Student: The surface we want to bind is awkward. Acidic and basic side chains sit almost side by side, with greasy leucines between them, so a binder has to match charges and cover nonpolar patches at once. The target is a bacterial 4a-hydroxytetrahydrobiopterin dehydratase, and the binder is a small helical protein. Here are the sequences.
Target: MKDEKWIERKYMFSDYLKGVEFVSEAAKLSEDHNHHPFILIQYKAVIITLSSWNAKGLTKLDFDLAKQFDELFLLNEKAIIRK
Starting binder: SLRRELIRAFREFLRAVKKAGRKARRFAEEMEREFEEAKKKGDKEALLEAVLKLLKKFVLKMPIKDEKARERVRKAAREAIEALQEYAEDEDNN

Modelled complex:
């Protein structure tokens, strides 16, 4: 089971390149906040792990970024015509 | 109609952003101009593409620092995303 000191999100894409574009956008967002998650591209799955190594666990920034990544996923995979 | 629901949801989103501060208001006004331009074309694809682009641009910029304002706007954005998805999934091109 995942420790509450980390946020893990697994995003499943219908197309490999949609996942790659999502990662590019997530990376830009991470850079703007100077807060960089672990990102794993596993074919059509993208796994993002957020933590604040300078703090004793999760911070507001971790939760806020996770919400923004979720919104980006919805916009890249769920909100457009599936092709 | 699902098109009218999307227009309403996106306008509610714009309204929420406009109330969130001066920087947010300016951003919303730019989005509104582009949205209205796409809406005038009348076709489903143009509106879907514009709303998708605008919502993504907003999420990437997130021009709101106040936490309570962010959460209110985020809720409105989620409703607009849901309306976008429903319209995009509709097989009827009304």

Tutor: Before we begin, remember that nothing here has been checked at the bench: structures and outcomes alike are computed predictions. Two binder helices, 3 and 4, supply most of the modelled interface. We compare each design with the best design so far.

Student: First, Leu60Ile/Ile81Val. Leu60, on helix 3, rests against the target's Glu25 and Leu72; Ile81, on helix 4, against its Leu75. Is it correct to say that this variant outperforms the best design so far?

Tutor: Incorrect; it is predicted to underperform, so the starting design stays. The model doesn't settle on a placement for the variant, so there are no new contacts to read. Both mutations reshape nonpolar side chains, which may spoil their fit, but we can't say which one matters.

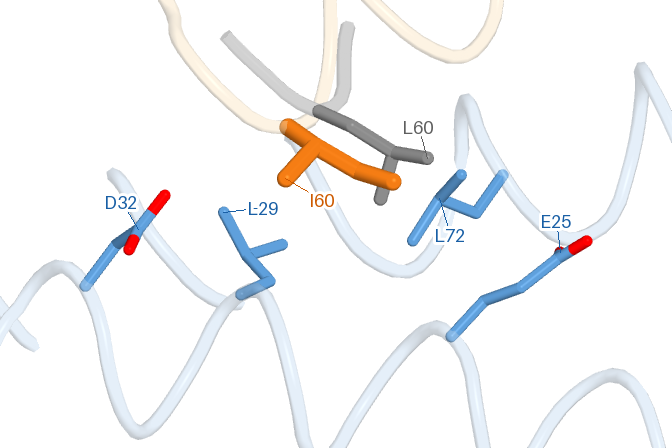
Leu60Ile, with the old side chain in gray, the new one in orange, and the target's Glu25, Leu29, Asp32 and Leu72 in blue. Throughout, dashed lines are the polar contacts of just the one model drawn; some don't hold up in repeat predictions, and the text doesn't count them.

Student: Next, Val59Ile/Arg74Tyr. Val59, on helix 3, touches the target's Gln68, Glu71 and Leu72. Arg74, on helix 4, forms salt bridges with the target's Asp64 and Glu71 and lies along its Lys67, despite the like charge. Does this cost us anything in binding?

Tutor: Yes, a large loss is predicted, and the best design so far is unchanged. Again the modelled pose is too uncertain to show new contacts. Tyrosine can't replace arginine's positive charge beside two acids, which is a likely problem, though Ile59 came along with it.

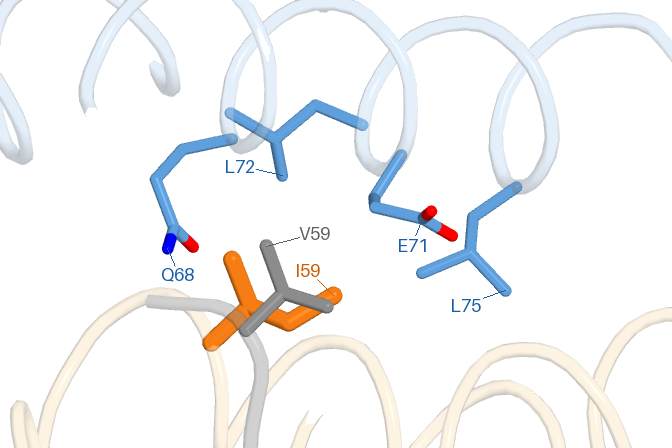
Val59Ile beside the target's Gln68, Glu71, Leu72 and Leu75.

Student: Then take Arg74Pro alone. The same arginine, with its salt bridges to the target's Asp64 and Glu71, becomes proline. Would swapping it in improve our hit?

Tutor: No, it's a predicted setback, and we don't carry it forward. No reliable pose emerges, but this time the change at 74 stands alone. The simplest inference is that the site misses the positive charge.

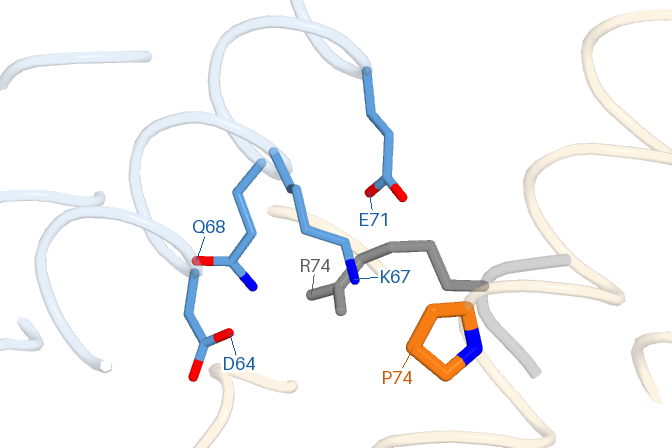
Arg74Pro near the target's Asp64, Lys67, Gln68 and Glu71.

Student: Could you help me understand how Glu45Leu/Leu48Phe/Leu84Tyr affects recognition? Glu45 and Leu48, on helix 3, only graze the target's Ile81, while Leu84, on helix 4, sits on its Ala79.

Tutor: Predicted recognition looks essentially the same, so the best design so far stays. Yet the contacts do change. Phe48 now covers the target's Ala79 and Ile80, Leu45 brushes its Arg82, and Tyr84's side chain hydrogen-bonds to the backbone of its Leu75 and Lys78. The contacts don't explain why these additions bring no gain.

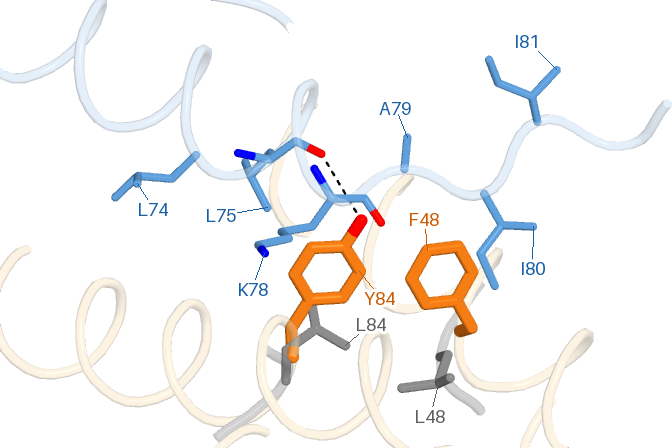
Leu48Phe and Leu84Tyr near the target's Leu74, Leu75, Lys78, Ala79, Ile80 and Ile81.

Student: Now Glu67Tyr/Glu71Asp, both on helix 4. Glu67 pairs with the target's Lys60. The binder's Glu71 pairs with the target's Lys67 but sits close to its Asp64, acid against acid. If these were the only differences, would binding remain the same?

Tutor: No, it is predicted to increase, and by a large margin. This becomes the best design so far. Tyr67 spreads over the target's Lys60, Leu61 and Asp64, while Asp71 keeps both the lysine partner and the acidic neighbour. Arg70 also gains a hydrogen bond to the target's His33. The aromatic ring probably helps by covering more surface than glutamate did, but the two mutations arrived together.

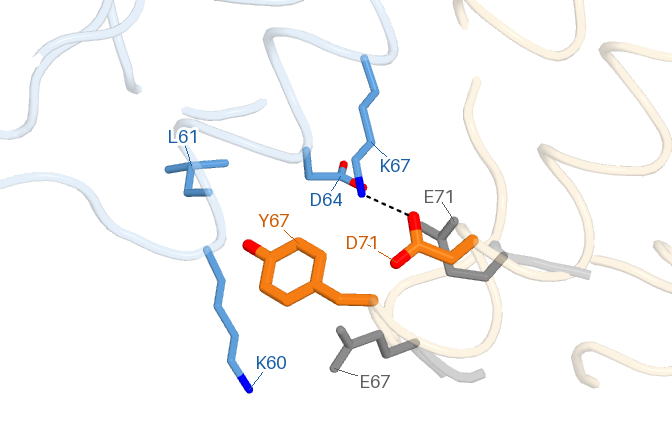
Glu67Tyr and Glu71Asp facing the target's Lys60, Leu61, Asp64 and Lys67.

Student: Building on that, Leu60Val/Arg74Met. Leu60 now reaches the target's Leu29 as well as Glu25 and Leu72, and Arg74 still bridges to Asp64 and Glu71. Is it correct to say that this variant outperforms the best design so far?

Tutor: Incorrect; it is predicted to underperform badly, and we leave it behind. The pose is unclear, so the new contacts are unknown. Methionine is long but uncharged, so losing the charge at 74 again looks costly. The smaller Val60 may contribute too.

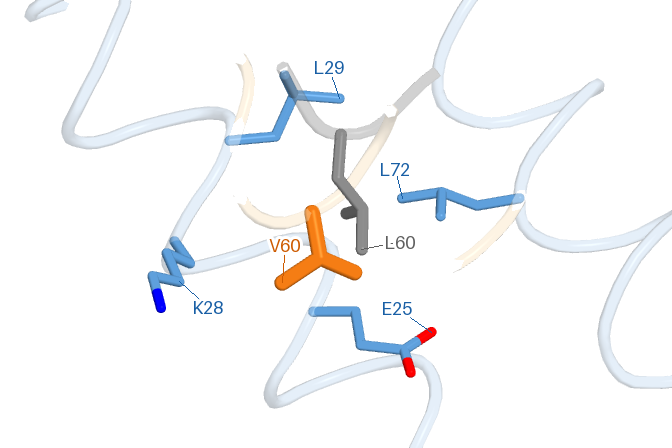
Leu60Val beside the target's Glu25, Lys28, Leu29 and Leu72.

Student: Does Lys56His/Ala88Phe cost us anything? Lys56, on helix 3, has a salt bridge with the target's Glu25 and a hydrogen bond to its Asn76. Ala88, on helix 4, has no lasting contact.

Tutor: Yes, a large loss of binding is predicted, so the best design so far holds its place. The model offers no dependable pose. Histidine carries far less positive charge than lysine at neutral pH, which would weaken the pairing with Glu25, but the bulky Phe88 could also be to blame.

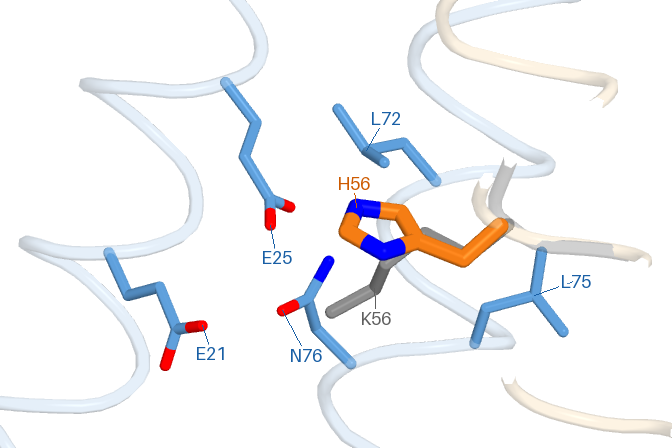
Lys56His, laid onto the earlier design's pose, near the target's Glu21, Glu25, Leu72, Leu75 and Asn76.

Student: What about Tyr67Asp by itself? The tyrosine lies over the target's Lys60, Leu61 and Asp64. Would swapping in this variant improve our hit?

Tutor: No, it's a severe setback by prediction, and Tyr67 stays. Asp67 touches only the target's Lys60. Arg70 loses its hydrogen bond to His33, and Asp71 loses its salt bridge with the target's Lys67. Aspartate is probably too small to cover what the ring covered, even with a lysine nearby to attract it.

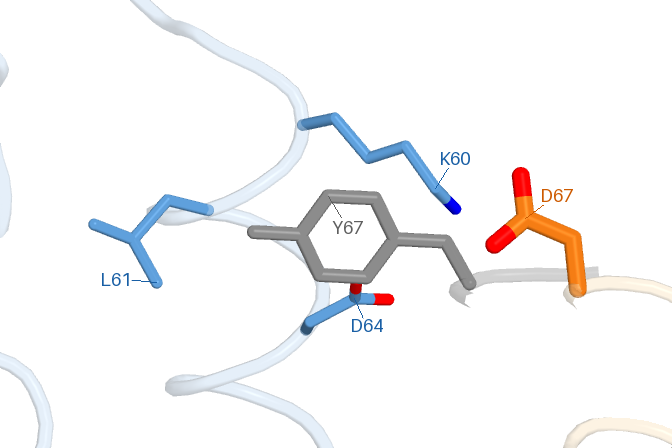
Tyr67Asp against the target's Lys60, Leu61 and Asp64.

Student: I'm curious how Glu49Asn/Asp71Glu affects recognition. Glu49, on helix 3, makes no steady contact, and Asp71 pairs with the target's Lys67.

Tutor: Recognition suffers greatly in the prediction, and the best design so far remains. Asn49 brushes the target's Ile81 and Arg82. The binder's Glu71 keeps the same lysine partner, but Tyr67 loses its contacts with Lys60 and Asp64. Perhaps the longer acid disturbs its neighbours, though the pair doesn't prove that.

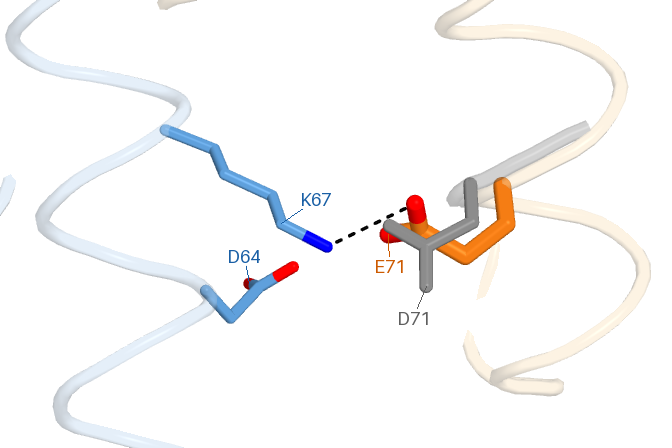
Asp71Glu near the target's Asp64 and Lys67.

Student: Consider Arg70Phe/Asp71Gln/Ile81Val, all on helix 4. Arg70 bonds to the target's His33 and Asp64, Asp71 pairs with its Lys67, and Ile81 covers its Leu74 and Leu75. If these were the only differences, would binding remain the same?

Tutor: No, it is predicted to decrease sharply, so none of the three is kept. No trustworthy pose shows what replaces the old contacts. Two charged side chains with oppositely charged partners disappear at once, a plausible cause, but the trio can't be pulled apart.

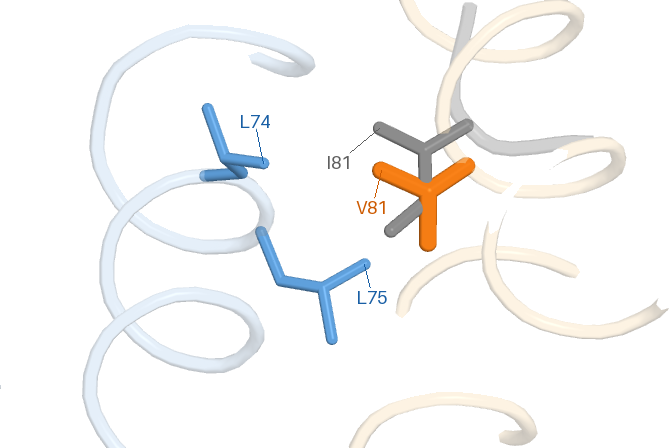
Ile81Val beside the target's Leu74 and Leu75.

Student: Let me separate an earlier pair: Glu49Asn alone, at that position without steady contact. Is it correct to say that it outperforms the best design so far?

Tutor: Incorrect; predicted performance is on par, and we keep Glu49. Asn49 just grazes the target's Ile81, and Leu60 loses its contact with Leu29. A residue with little contact probably has little to lose. It also suggests that Asp71Glu did most of the harm in the earlier pair.

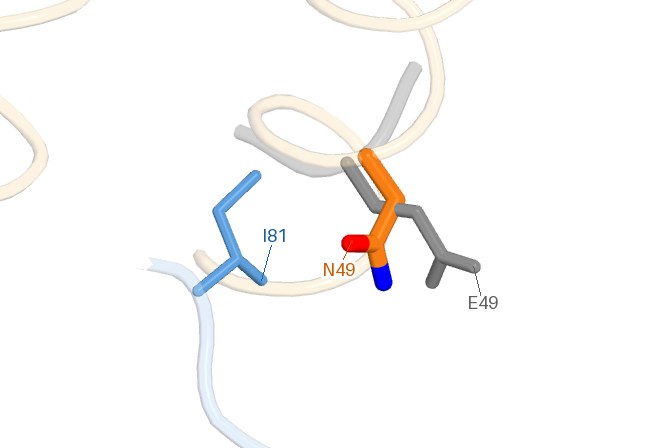
Glu49Asn near the target's Ile81.

Student: Does Leu52Val/Tyr67Ala cost us anything? Leu52, on helix 3, rests on the target's Leu75 and Ala79, and Tyr67 covers Lys60, Leu61 and Asp64.

Tutor: Yes, a large loss is predicted, and the best design so far stands. Val52 only skims the same two residues, and Ala67 has no steady contact at all. Both side chains shrink, so lost coverage is the likely reason, without a clear split between them.

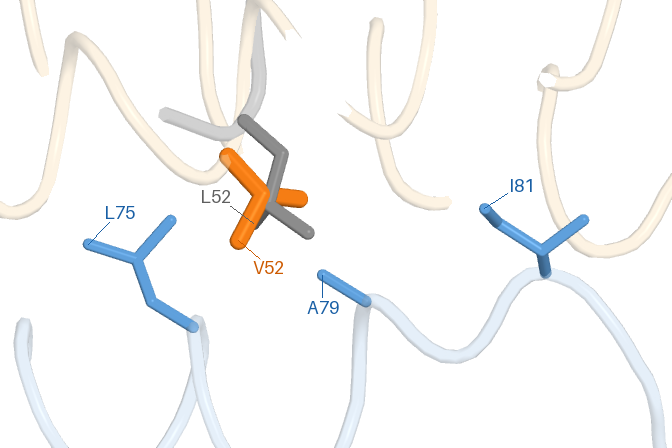
Leu52Val beside the target's Leu75, Ala79 and Ile81.

Student: Would swapping in Gln85Val improve our hit? Gln85, on helix 4, lies against the target's Lys78.

Tutor: Yes, a plain improvement is predicted, and this is the new best design so far. Val85 keeps the contact with Lys78 and adds Ala79, while Val59 regains Gln68 and Leu72. A nonpolar side chain probably suits the alanine better than a polar amide does.

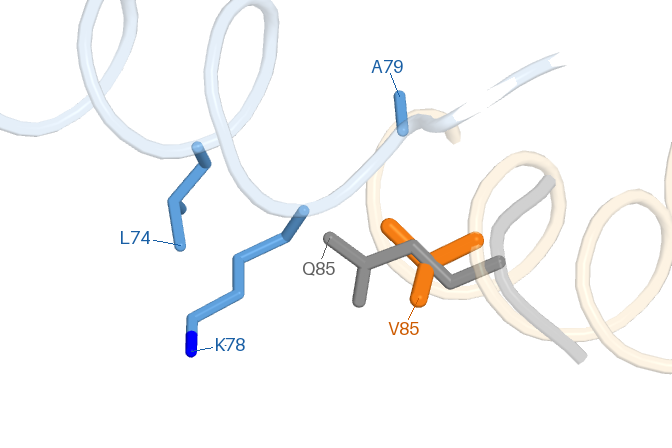
Gln85Val near the target's Leu74, Lys78 and Ala79.

Student: Back to position 74, with Arg74Ser. Arginine still has its salt bridges to the target's Asp64 and Glu71. What does serine do to recognition?

Tutor: Recognition suffers, by prediction, and Arg74 stays. Ser74 merely brushes the target's Glu71, and Arg70 loses its hydrogen bond to His33. Serine is short and uncharged, so it can't answer the two acids. That fits every replacement tried here, alone or in company.

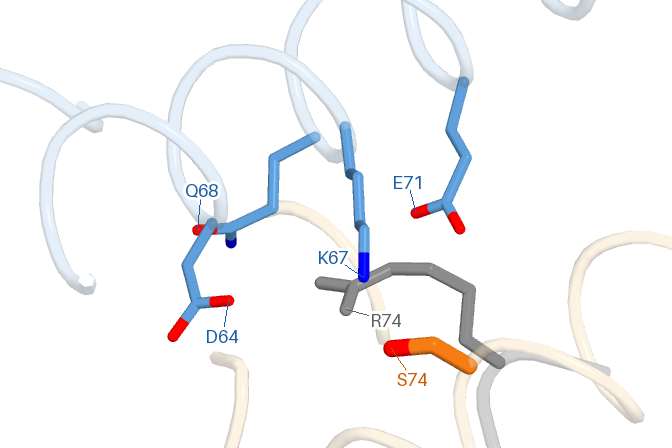
Arg74Ser near the target's Asp64, Lys67, Gln68 and Glu71.

Student: If Glu12Arg/Asp71Glu were the only difference, would binding remain the same? Glu12, on helix 1, touches nothing on the target; Asp71 pairs with its Lys67.

Tutor: No, it is predicted to decrease, so we don't adopt it. Arg12 makes no steady contact either, and the binder's Glu71 keeps its lysine. But Tyr67 loses Asp64, and Arg70 loses His33. Once more the longer acid may unsettle its neighbours, although Arg12 is not formally cleared.

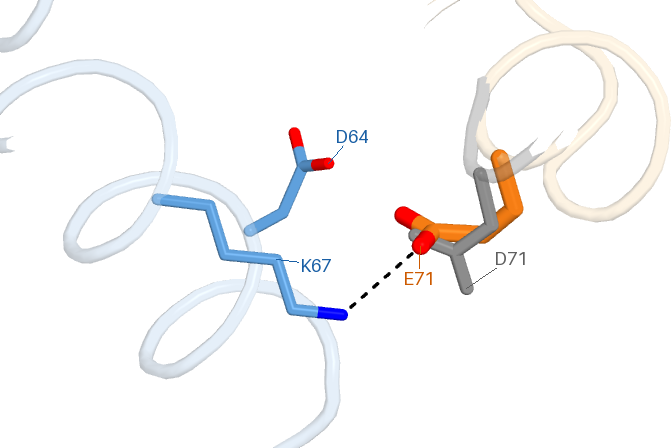
Asp71Glu, in the variant that also carries Glu12Arg, near the target's Asp64 and Lys67.

Student: And Lys56His without a partner? Lys56 touches the target's Glu25 and Leu75, with a salt bridge to the former and a hydrogen bond to Asn76. Is it correct to say that this one outperforms the best design so far?

Tutor: Incorrect; it is predicted to underperform by a wide margin, and Lys56 remains. His56 keeps just a hydrogen bond to Glu25. The weaker positive charge is the likely reason, and here no second mutation shares the blame.

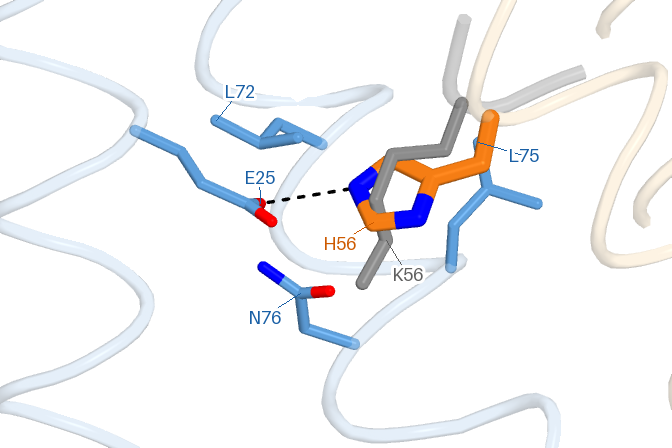
Lys56His near the target's Glu25, Leu72, Leu75 and Asn76.

Student: Does Glu49Asp/Leu55Val, on helix 3, cost us anything? Glu49 now rests on the target's Ile81, and Leu55 on its Leu75.

Tutor: Yes, some binding is lost in the prediction, and the best design so far is unchanged. Asp49 only grazes Ile81, while Val55 still reaches Leu75. Elsewhere, Arg78 gives up its salt bridge with the target's Glu71. Shorter side chains may fit less well, but we can't assign the loss to either one.

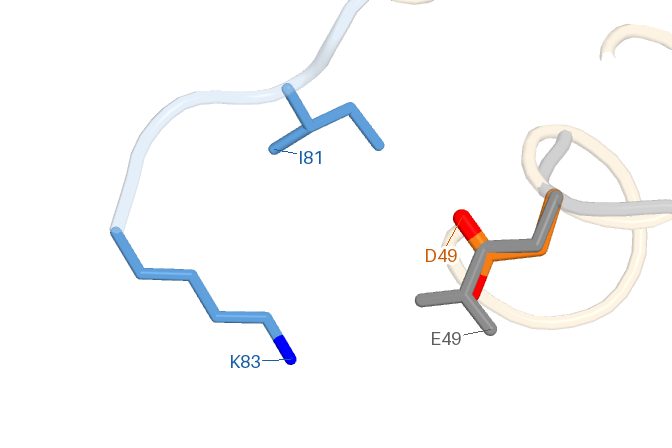
Glu49Asp near the target's Ile81 and Lys83.

Student: Would swapping in Glu91Asn improve our hit? Glu91 is in a loop and lightly touches the target's Arg82.

Tutor: No, it's a lateral change by prediction, so Glu91 stays. Asn91 has no steady contact, while Lys56 picks up a salt bridge with the target's Glu21. The original touch was slight, so losing it probably matters little.

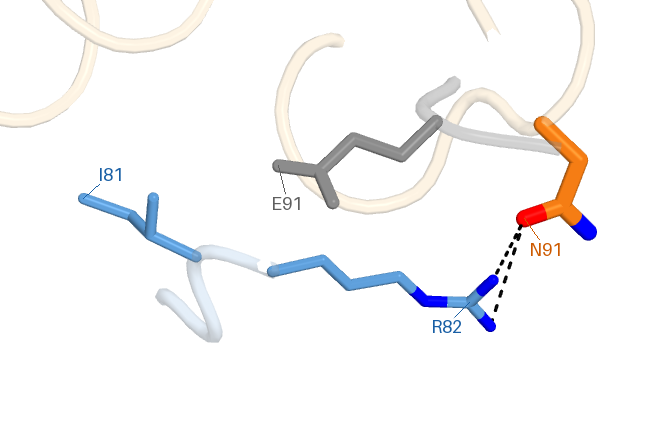
Glu91Asn near the target's Ile81 and Arg82.

Student: How does Glu45Lys/Val59Ile/Ala77Val affect recognition? Glu45 grazes the target's Arg82, Val59 touches Gln68, Glu71 and Leu72, and Ala77, on helix 4, has no steady contact.

Tutor: Recognition improves plainly in the prediction, and this becomes the best design so far. Ile59 keeps Glu71 and Leu72 but drops Gln68; Val77 now rests on Glu71; Lys45 lightly touches Ile81, Arg82 and Lys83. Added nonpolar bulk at 59 and 77 may help, but the three share the credit. Ile59 also appeared in a much poorer pair with Arg74Tyr, so its company matters.

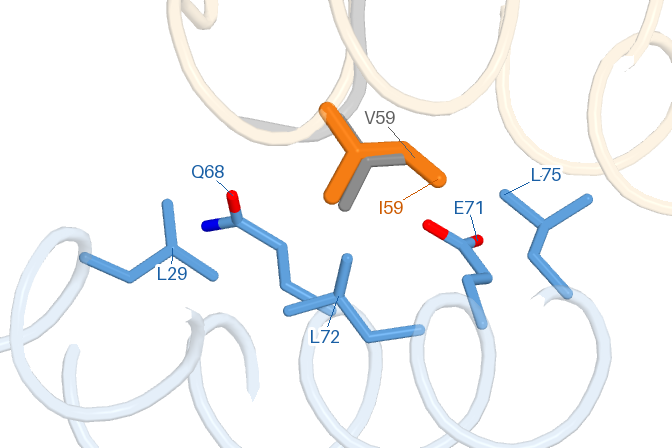
Val59Ile near the target's Leu29, Gln68, Glu71, Leu72 and Leu75.

Student: So where do we end up?

Tutor: With that triple mutant as the overall best, predicted to be far better than the start. It carries Glu45Lys, Val59Ile, Glu67Tyr, Glu71Asp, Ala77Val and Gln85Val.
Final binder: SLRRELIRAFREFLRAVKKAGRKARRFAEEMEREFEEAKKKGDKKALLEAVLKLLKKFILKMPIKDYKARDRVRKAVREAIEALVEYAEDEDNN

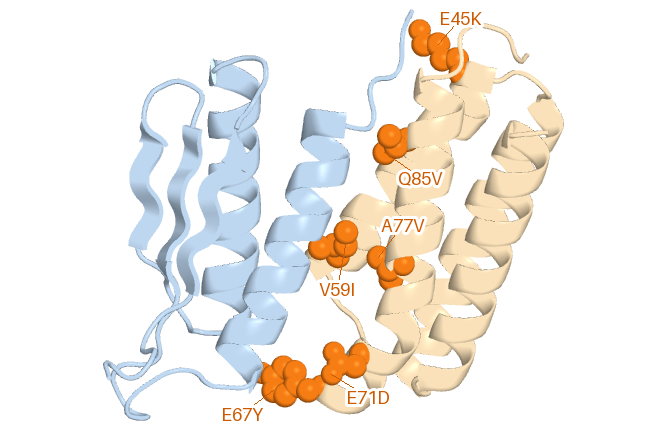
The whole final complex, with the target in pale blue, the binder in pale orange, and the side chains that differ from the start as orange spheres.

Student: What does this target want from a binder, then?

Tutor: The predictions favor positive charge opposite its acids. Arg74 faces Asp64 and Glu71, and every replacement there does worse, though only proline and serine were tried alone. Lys56 faces Glu25, and histidine alone is a poor substitute. Arg70 meets His33 and Asp64, but it was changed only within a trio, so its importance is less certain.

Student: And the rest of the surface?

Tutor: At 67 they favor a broad aromatic side chain over Lys60, Leu61 and Asp64; aspartate alone loses heavily. At 71 they favor a short acid to pair with the target's Lys67, since both returns to glutamate score worse, though each had a companion. Position 85 prefers nonpolar valine to glutamine. Leucines at 52, 55 and 60 and isoleucine at 81 cover the greasy patches, and trimming or reshaping them never helps, but always in mixed company. Positions 49 and 91 tolerate asparagine. So the predictions warn against removing the positive charges at 56 and 74 or shrinking Tyr67, and they give no reason to assume that extra contacts always raise the predicted affinity.